# Substitutions in an antibody against a DUF861 protein

Our target is a DUF861 domain-containing protein from the Terrabacteria group, possibly a single domain of it. The site spans several strands and their neighboring loops, where aspartates and glutamates sit among hydrophobic side chains.

Target sequence: MEAVFSNVDRLFGQLEPDPDRPEDIDVGDPEMFVGSLTEGAIESGVWTCSVGGWPETDYAVNEVMVMVAGRLRITNEDGSVHELSAGDMFFLPKGWAGRWDVLEDMKKIYFIVE

Starting antibody Fv: VH: QVQLQESGAELVRPGASVKLSCKASGYFFLIHFLNWVKQRPGQGLEWIGNIQPHKDRTNYNQKFKDKATLTVDKSSNTAYIQLSSPTSEDSAVYYCTRLRGPFDYWGQGTTLTVSA VL: DIQLTQSPALMSASPGEKVTMTCSASSSVYSVYWYQQKPRSSPKPWIYLTSNLQSGVPARFSGSGSGTSYSLTISSMEAEDAATYYCQQDSYYPFTFGGGTKLELK

Predicted complex (target, then binder):
């Protein structure tokens, strides 16, 4: 087991299409890409998404995210709304329901924990 | 340590449905697509399809759409491929694999032999 | 479907020779992957996302390319490099593999 080192510029230069693109996209036609750093007990990497939106009904994981670029609106099930931009962090718990609306092409760093 | 542990070799008669398994460990099984790849003796590799366990999302190579059925058992972290009405053309090694970035893990393969 | 055509289908090289094999896609892809396979063994992931070496792959290997044209290069052939090499794309469904390049020790 060895330490892994990289940086966000390198990871954003190594993107591939996100195979887990939502099937129920209802705003725009966003393109999604992922650049993975680690898997195992913690999964991490970078992700990009162009303008678009979709509902989430049963979030699969506990995910902490850091916005690197762009603008994102998160709408909770209760209707509360949060807009996020570079430097903002957010957490979506497993089972979360709500909406993602990407308002400007975005980039994030993500961490998935059990 | 990530492992994709495939079931043992199978010998079947033509037409006898067969189900091969792949038990995953060491990564978050639910959120990642698991792929199946076929290789006939002395031939190249063919992608059959994949499945994402959380939503049971499947994608099939059209060539295999009527031959293969992909399923998962979430409680045991096990993926399955069922082959309907096997013929000698289905005799091959079947691999389960991640096919993803630096985390491209492969099972050891399951040899299926369909007797004439 | 995106067809990957590997050239040459068969080649040989002496120890120390530079080896280059190609993978041509029928339409543009984001990247390709390379696999090494020896007889009676499963394919081993070798190069991911066009140019990144998998852990344990010797530094004499490199990958390059973009769009429809990709290559794998061995800077100096070694006996253990004799194998069949496959390229693969996961940009668009269905995922596809090239037909392979068999590299033999001369």

Every structure and outcome here comes from computation, and nothing has been measured at the bench. Residues are numbered sequentially along each chain. We compare each mutant with the reference, the best design up to that point, and keep its substitutions only if it improves on it.

## Heavy-chain R57S/R98H

Predicted affinity decreases sharply. In the reference, heavy-chain Arg57 in CDR-H2 forms salt bridges with target Asp20 and Glu23, while heavy-chain Arg98 in CDR-H3 pairs with target Glu39. The mutant cannot be placed reliably on the target. Removing positive charge from an acidic interface is a plausible cause, but we cannot apportion the loss between the substitutions.

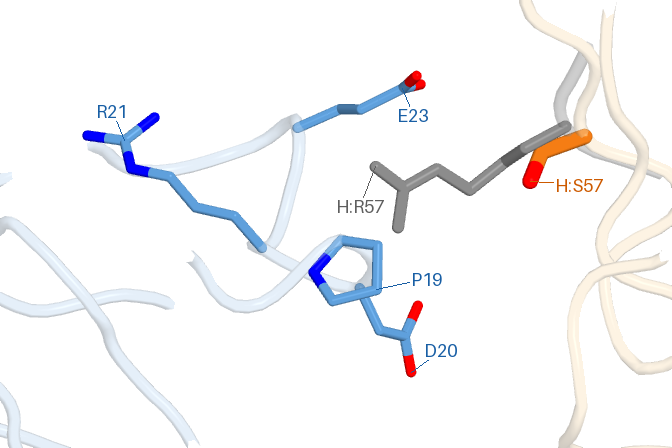
Heavy-chain R57S, laid onto the earlier design's pose near target Pro19, Asp20, Arg21 and Glu23, with the old side chain gray, the new one orange and target residues blue. The close-ups each come from a single predicted structure, whose polar contacts are dashed; the text follows the consensus of the predictions, so the two can differ.

## Heavy-chain R57G

This mutant is expected to be a weaker binder, and its pose is also uncertain. Besides its salt bridges, heavy-chain Arg57 hydrogen-bonds to the backbone of target Arg21 and lies against Glu23. Glycine has no side chain to offer this loop, which may explain the decline.

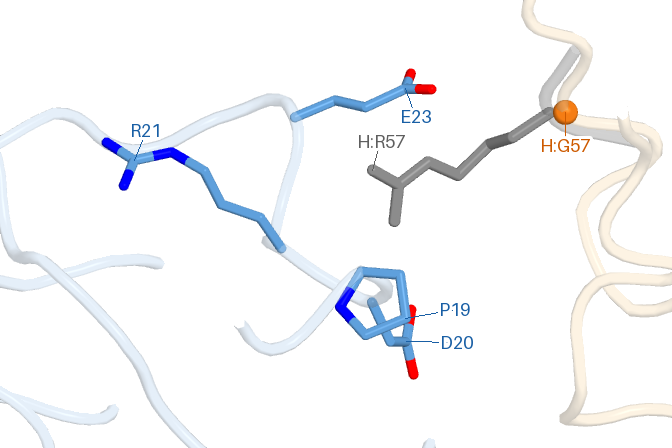
Heavy-chain R57G with target Pro19, Asp20, Arg21 and Glu23.

## Heavy-chain P102K / light-chain F95Y

Predicted affinity increases, and this mutant becomes the reference. In CDR-H3, heavy-chain Pro102 grazes target Ser36, whereas the lysine makes no consistent contact. In CDR-L3, light-chain Phe95 has no stable partner, and the tyrosine just reaches target Pro19. These contacts hardly explain the gain. Added positive charge or a freer loop might help, but neither substitution is tested alone.

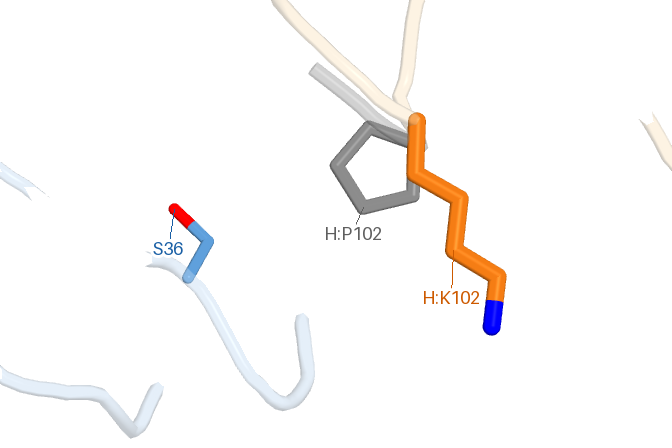
Heavy-chain P102K with target Ser36.

## Heavy-chain G26R

By the model, this mutant is less likely to bind. Heavy-chain residue 26, in CDR-H1, only brushes target Gly40, whether it is glycine or arginine. The new charge finds no partner, and the loop may need glycine's backbone freedom, though the contacts give no answer.

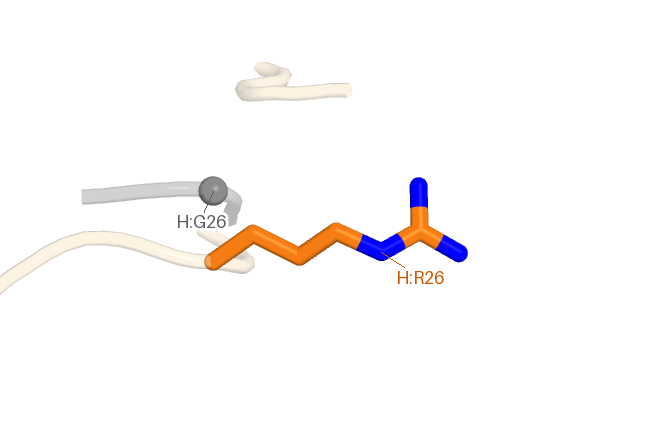
Heavy-chain G26R, with no target residue close enough to draw.

## Heavy-chain L30F

Predicted affinity is essentially unchanged, so we keep leucine. Heavy-chain Leu30 in CDR-H1 skims target Glu114, while the larger phenylalanine settles against target Ala60. Meanwhile, heavy-chain Phe33 loses its packing against target Asp20, so gain and loss may cancel.

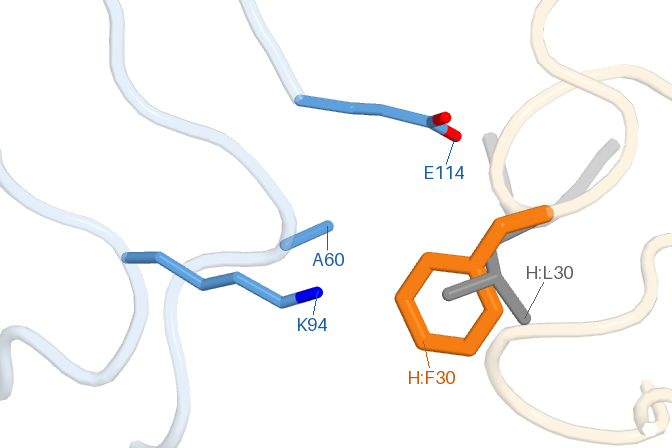
Heavy-chain L30F with target Ala60, Lys94 and Glu114.

## Heavy-chain D104N

Predicted affinity is higher, and we carry the substitution forward. Neither aspartate nor asparagine holds a steady target contact from this CDR-H3 position, but the surroundings change. Heavy-chain Arg100 gives up its salt bridge and packing with target Glu16, moves against Val34, and hydrogen-bonds to Ser36 and Tyr110. Heavy-chain Phe28 loses touch with target Ala41. The benefit is presumably indirect, from a rearranged loop or from less negative charge facing an acidic target.

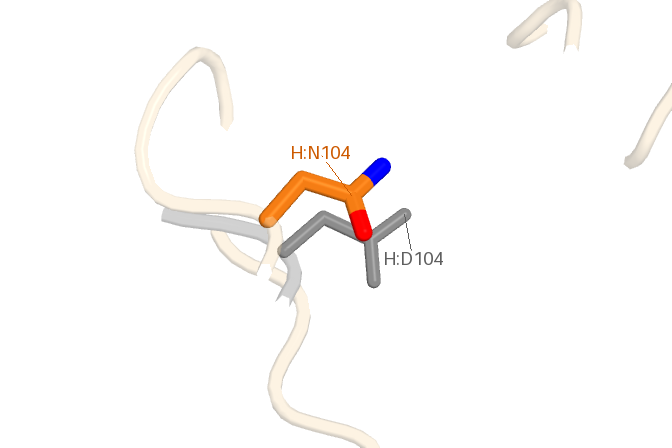
Heavy-chain D104N, with no target residue near enough to show.

## Light-chain D90R

This substitution is expected to enhance affinity, and it joins the reference. Light-chain Asp90 in CDR-L3 sits close to target Glu16, placing like charges together. Arginine turns that repulsion into a salt bridge. This probably outweighs the packing lost between heavy-chain Arg100 and target Val34, and between light-chain Leu49 and target Glu16.

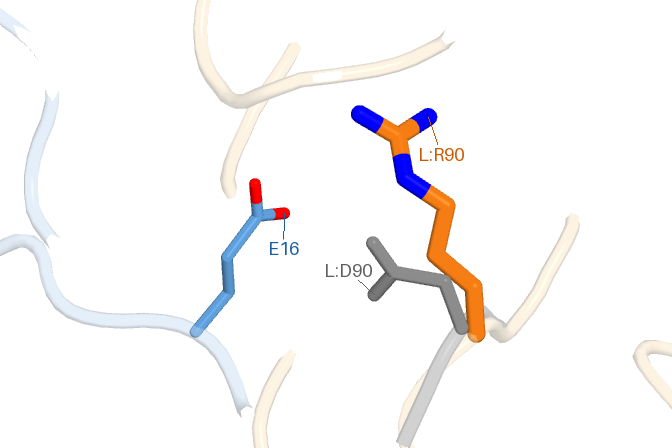
Light-chain D90R with target Glu16.

## Heavy-chain K102Q/F103M

Predicted affinity holds level, and the reference stands. In the current reference, heavy-chain Lys102 hydrogen-bonds to the backbone of target Leu37; glutamine instead bonds to the backbone of Ser36 and rests against that residue. Next door, heavy-chain Phe103 covers target Ser36, Leu37, Thr38 and Glu39, and methionine keeps all but Leu37. Together, the replacements seem to do much the same job.

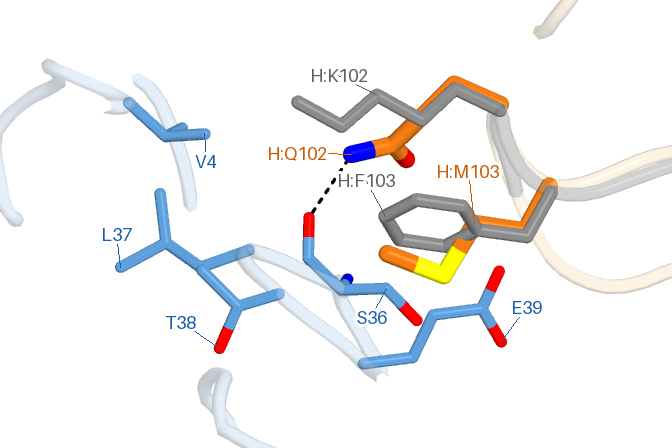
Heavy-chain K102Q/F103M with target Val4, Ser36, Leu37, Thr38 and Glu39.

## Light-chain Y30F

The mutant is expected to bind about as well as the reference, and we leave it aside. In CDR-L1, tyrosine and phenylalanine both lie against target Pro17 and Phe33. The hydroxyl apparently adds little at this nonpolar patch.

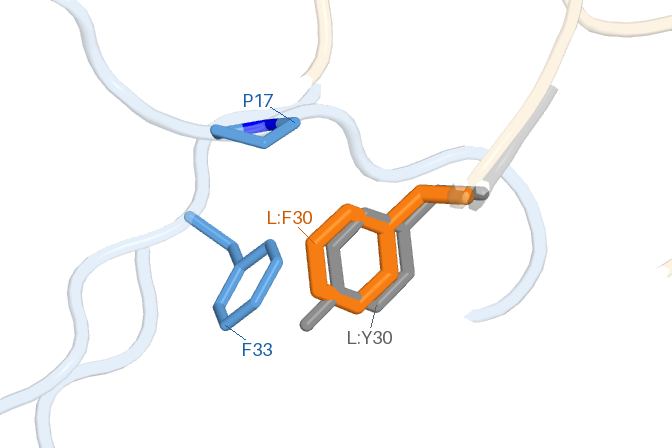
Light-chain Y30F with target Pro17 and Phe33.

## Heavy-chain G101L

We see no real change in predicted affinity, so glycine stays. This CDR-H3 position keeps its backbone hydrogen bond to target Glu16, and leucine adds packing against Glu16, Val34, Gly35 and Ser36. However, heavy-chain Arg100 trades its hydrogen bond to target Ser36 for a salt bridge with Glu39, and heavy-chain Phe103 loses target Leu37. Filling the space seems to cost as much as it earns.

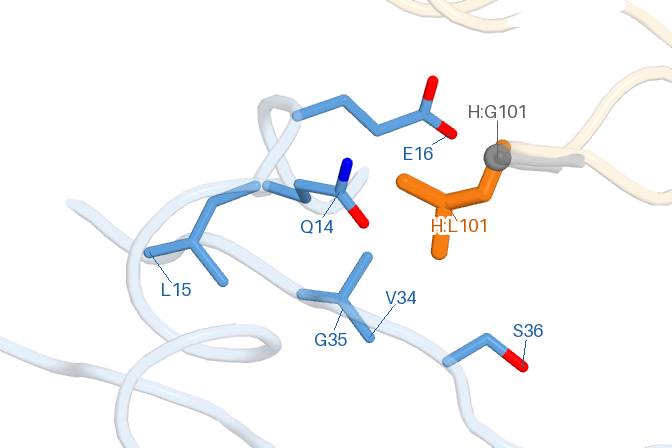
Heavy-chain G101L with target Gln14, Leu15, Glu16, Val34, Gly35 and Ser36.

## Light-chain Y30V

Predicted affinity stays about the same, and we retain tyrosine. The smaller valine still meets target Pro17 but no longer reaches target Phe33. Elsewhere, heavy-chain Arg98 gains a salt bridge with target Glu43. Either that compensates, or the aromatic ring contributes little.

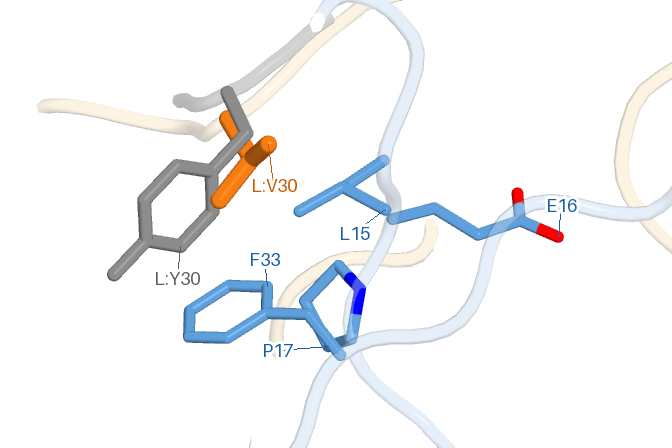
Light-chain Y30V with target Leu15, Glu16, Pro17 and Phe33.

## Heavy-chain F28I

By the model, this mutant is about as likely to bind as the reference, which stays in place. Heavy-chain Phe28 in CDR-H1 spreads across target Glu43, Ile112, Val113 and Glu114. Isoleucine touches only the glutamates, suggesting that the ring's extra reach is dispensable.

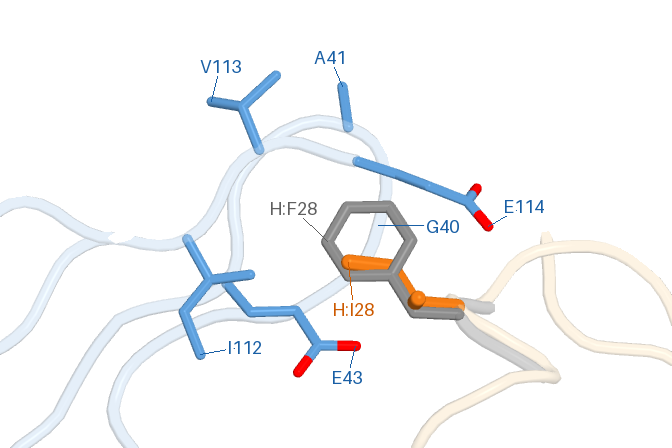
Heavy-chain F28I with target Gly40, Ala41, Glu43, Ile112, Val113 and Glu114.

## Heavy-chain F103I

Here predicted affinity is far lower. Where heavy-chain Phe103 lies along target Ser36 through Glu39, isoleucine meets only Glu39. Recall that methionine, alongside K102Q, keeps most of this coverage. Shape therefore seems to matter more than hydrophobicity alone: a short side chain, branched near the backbone, probably cannot stretch along the strand.

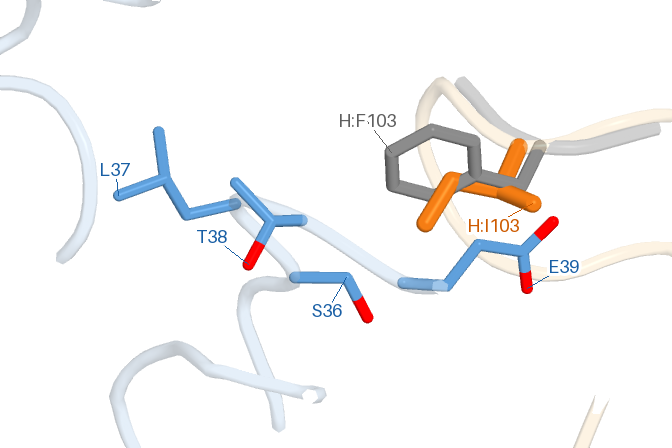
Heavy-chain F103I with target Ser36, Leu37, Thr38 and Glu39.

## Light-chain L49S

This substitution is expected to reduce affinity. Light-chain Leu49 in CDR-L2 leans on target Gln14; serine instead hydrogen-bonds to target Glu16, which loses its salt bridge with light-chain Arg90. Target Asp20 also changes partners, losing heavy-chain Gln52 and Arg57 while gaining hydrogen bonds to heavy-chain His32 and the Phe33 backbone. Heavy-chain Ile31 picks up target Ile112. The new contacts apparently fail to repay this disruption.

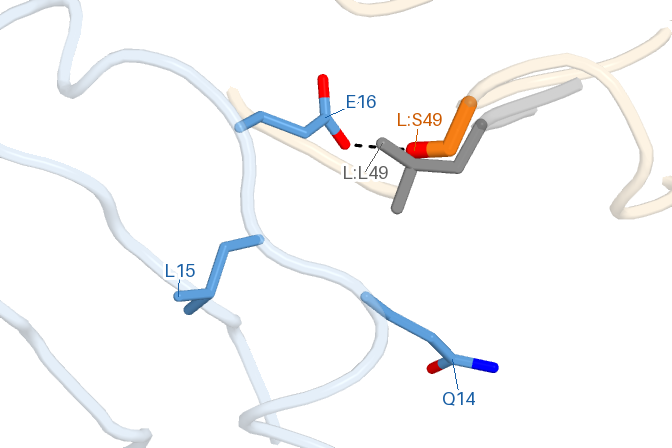
Light-chain L49S with target Gln14, Leu15 and Glu16.

## Heavy-chain R57N

Predicted affinity is comparable to that of the reference, so arginine remains. Asparagine loses the salt bridges to target Asp20 and Glu23 and the hydrogen bond to the Arg21 backbone, yet still rests against Glu23. Why is this tolerated when glycine is not? The remaining packing may suffice, or the improved reference may depend less on this position. Either way, the charge is not indispensable here.

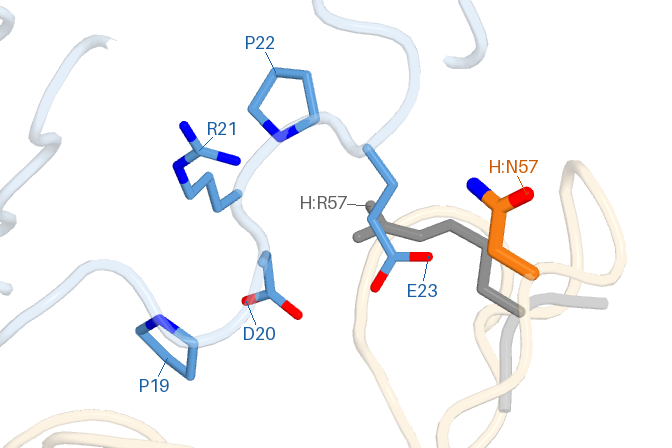
Heavy-chain R57N with target Pro19, Asp20, Arg21, Pro22 and Glu23.

## The resulting design

The best design combines heavy-chain P102K/D104N with light-chain D90R/F95Y. Its predicted affinity is far higher than at the start, and its interface is modelled with confidence.

Final sequence: VH: QVQLQESGAELVRPGASVKLSCKASGYFFLIHFLNWVKQRPGQGLEWIGNIQPHKDRTNYNQKFKDKATLTVDKSSNTAYIQLSSPTSEDSAVYYCTRLRGKFNYWGQGTTLTVSA VL: DIQLTQSPALMSASPGEKVTMTCSASSSVYSVYWYQQKPRSSPKPWIYLTSNLQSGVPARFSGSGSGTSYSLTISSMEAEDAATYYCQQRSYYPYTFGGGTKLELK

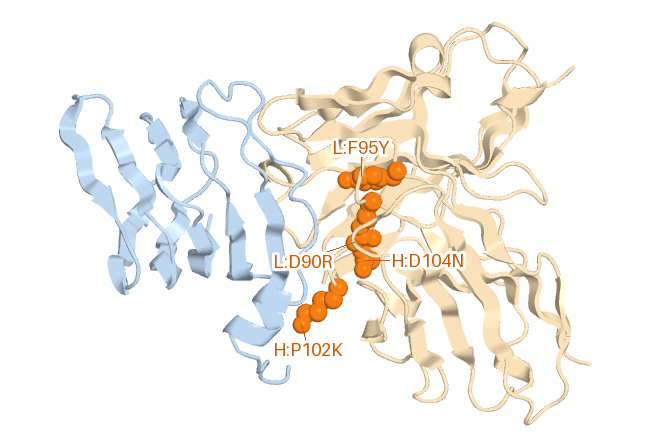
The final complex, with the target pale blue, the binder pale orange and side chains that differ from the start as orange spheres.

## What this target wants

The predictions favor charge matched to an acidic surface: arginine at light-chain 90 opposite target Glu16, and neutral asparagine over aspartate at heavy-chain 104. Heavy-chain Lys102 and light-chain Tyr95 are favored as a pair. Heavy-chain Arg98 pairs with target Glu39, and heavy-chain Arg100 with Ser36 and Tyr110, though neither is tested alone. Heavy-chain 57 accepts arginine or asparagine against target Glu23.

For packing, the predictions favor a side chain with reach at heavy-chain 103, preferably phenylalanine, along target Ser36 to Glu39, and leucine at light-chain 49 against target Gln14. Heavy-chain 28, 30 and 101 and light-chain 30 tolerate the hydrophobic replacements tried, without gain.

The predictions argue against aspartate beside target Glu16, serine at light-chain 49, isoleucine at heavy-chain 103, glycine at heavy-chain 57, and heavy-chain R57S/R98H. They also disfavor arginine at heavy-chain 26, a reminder that adding positive charge does not help everywhere.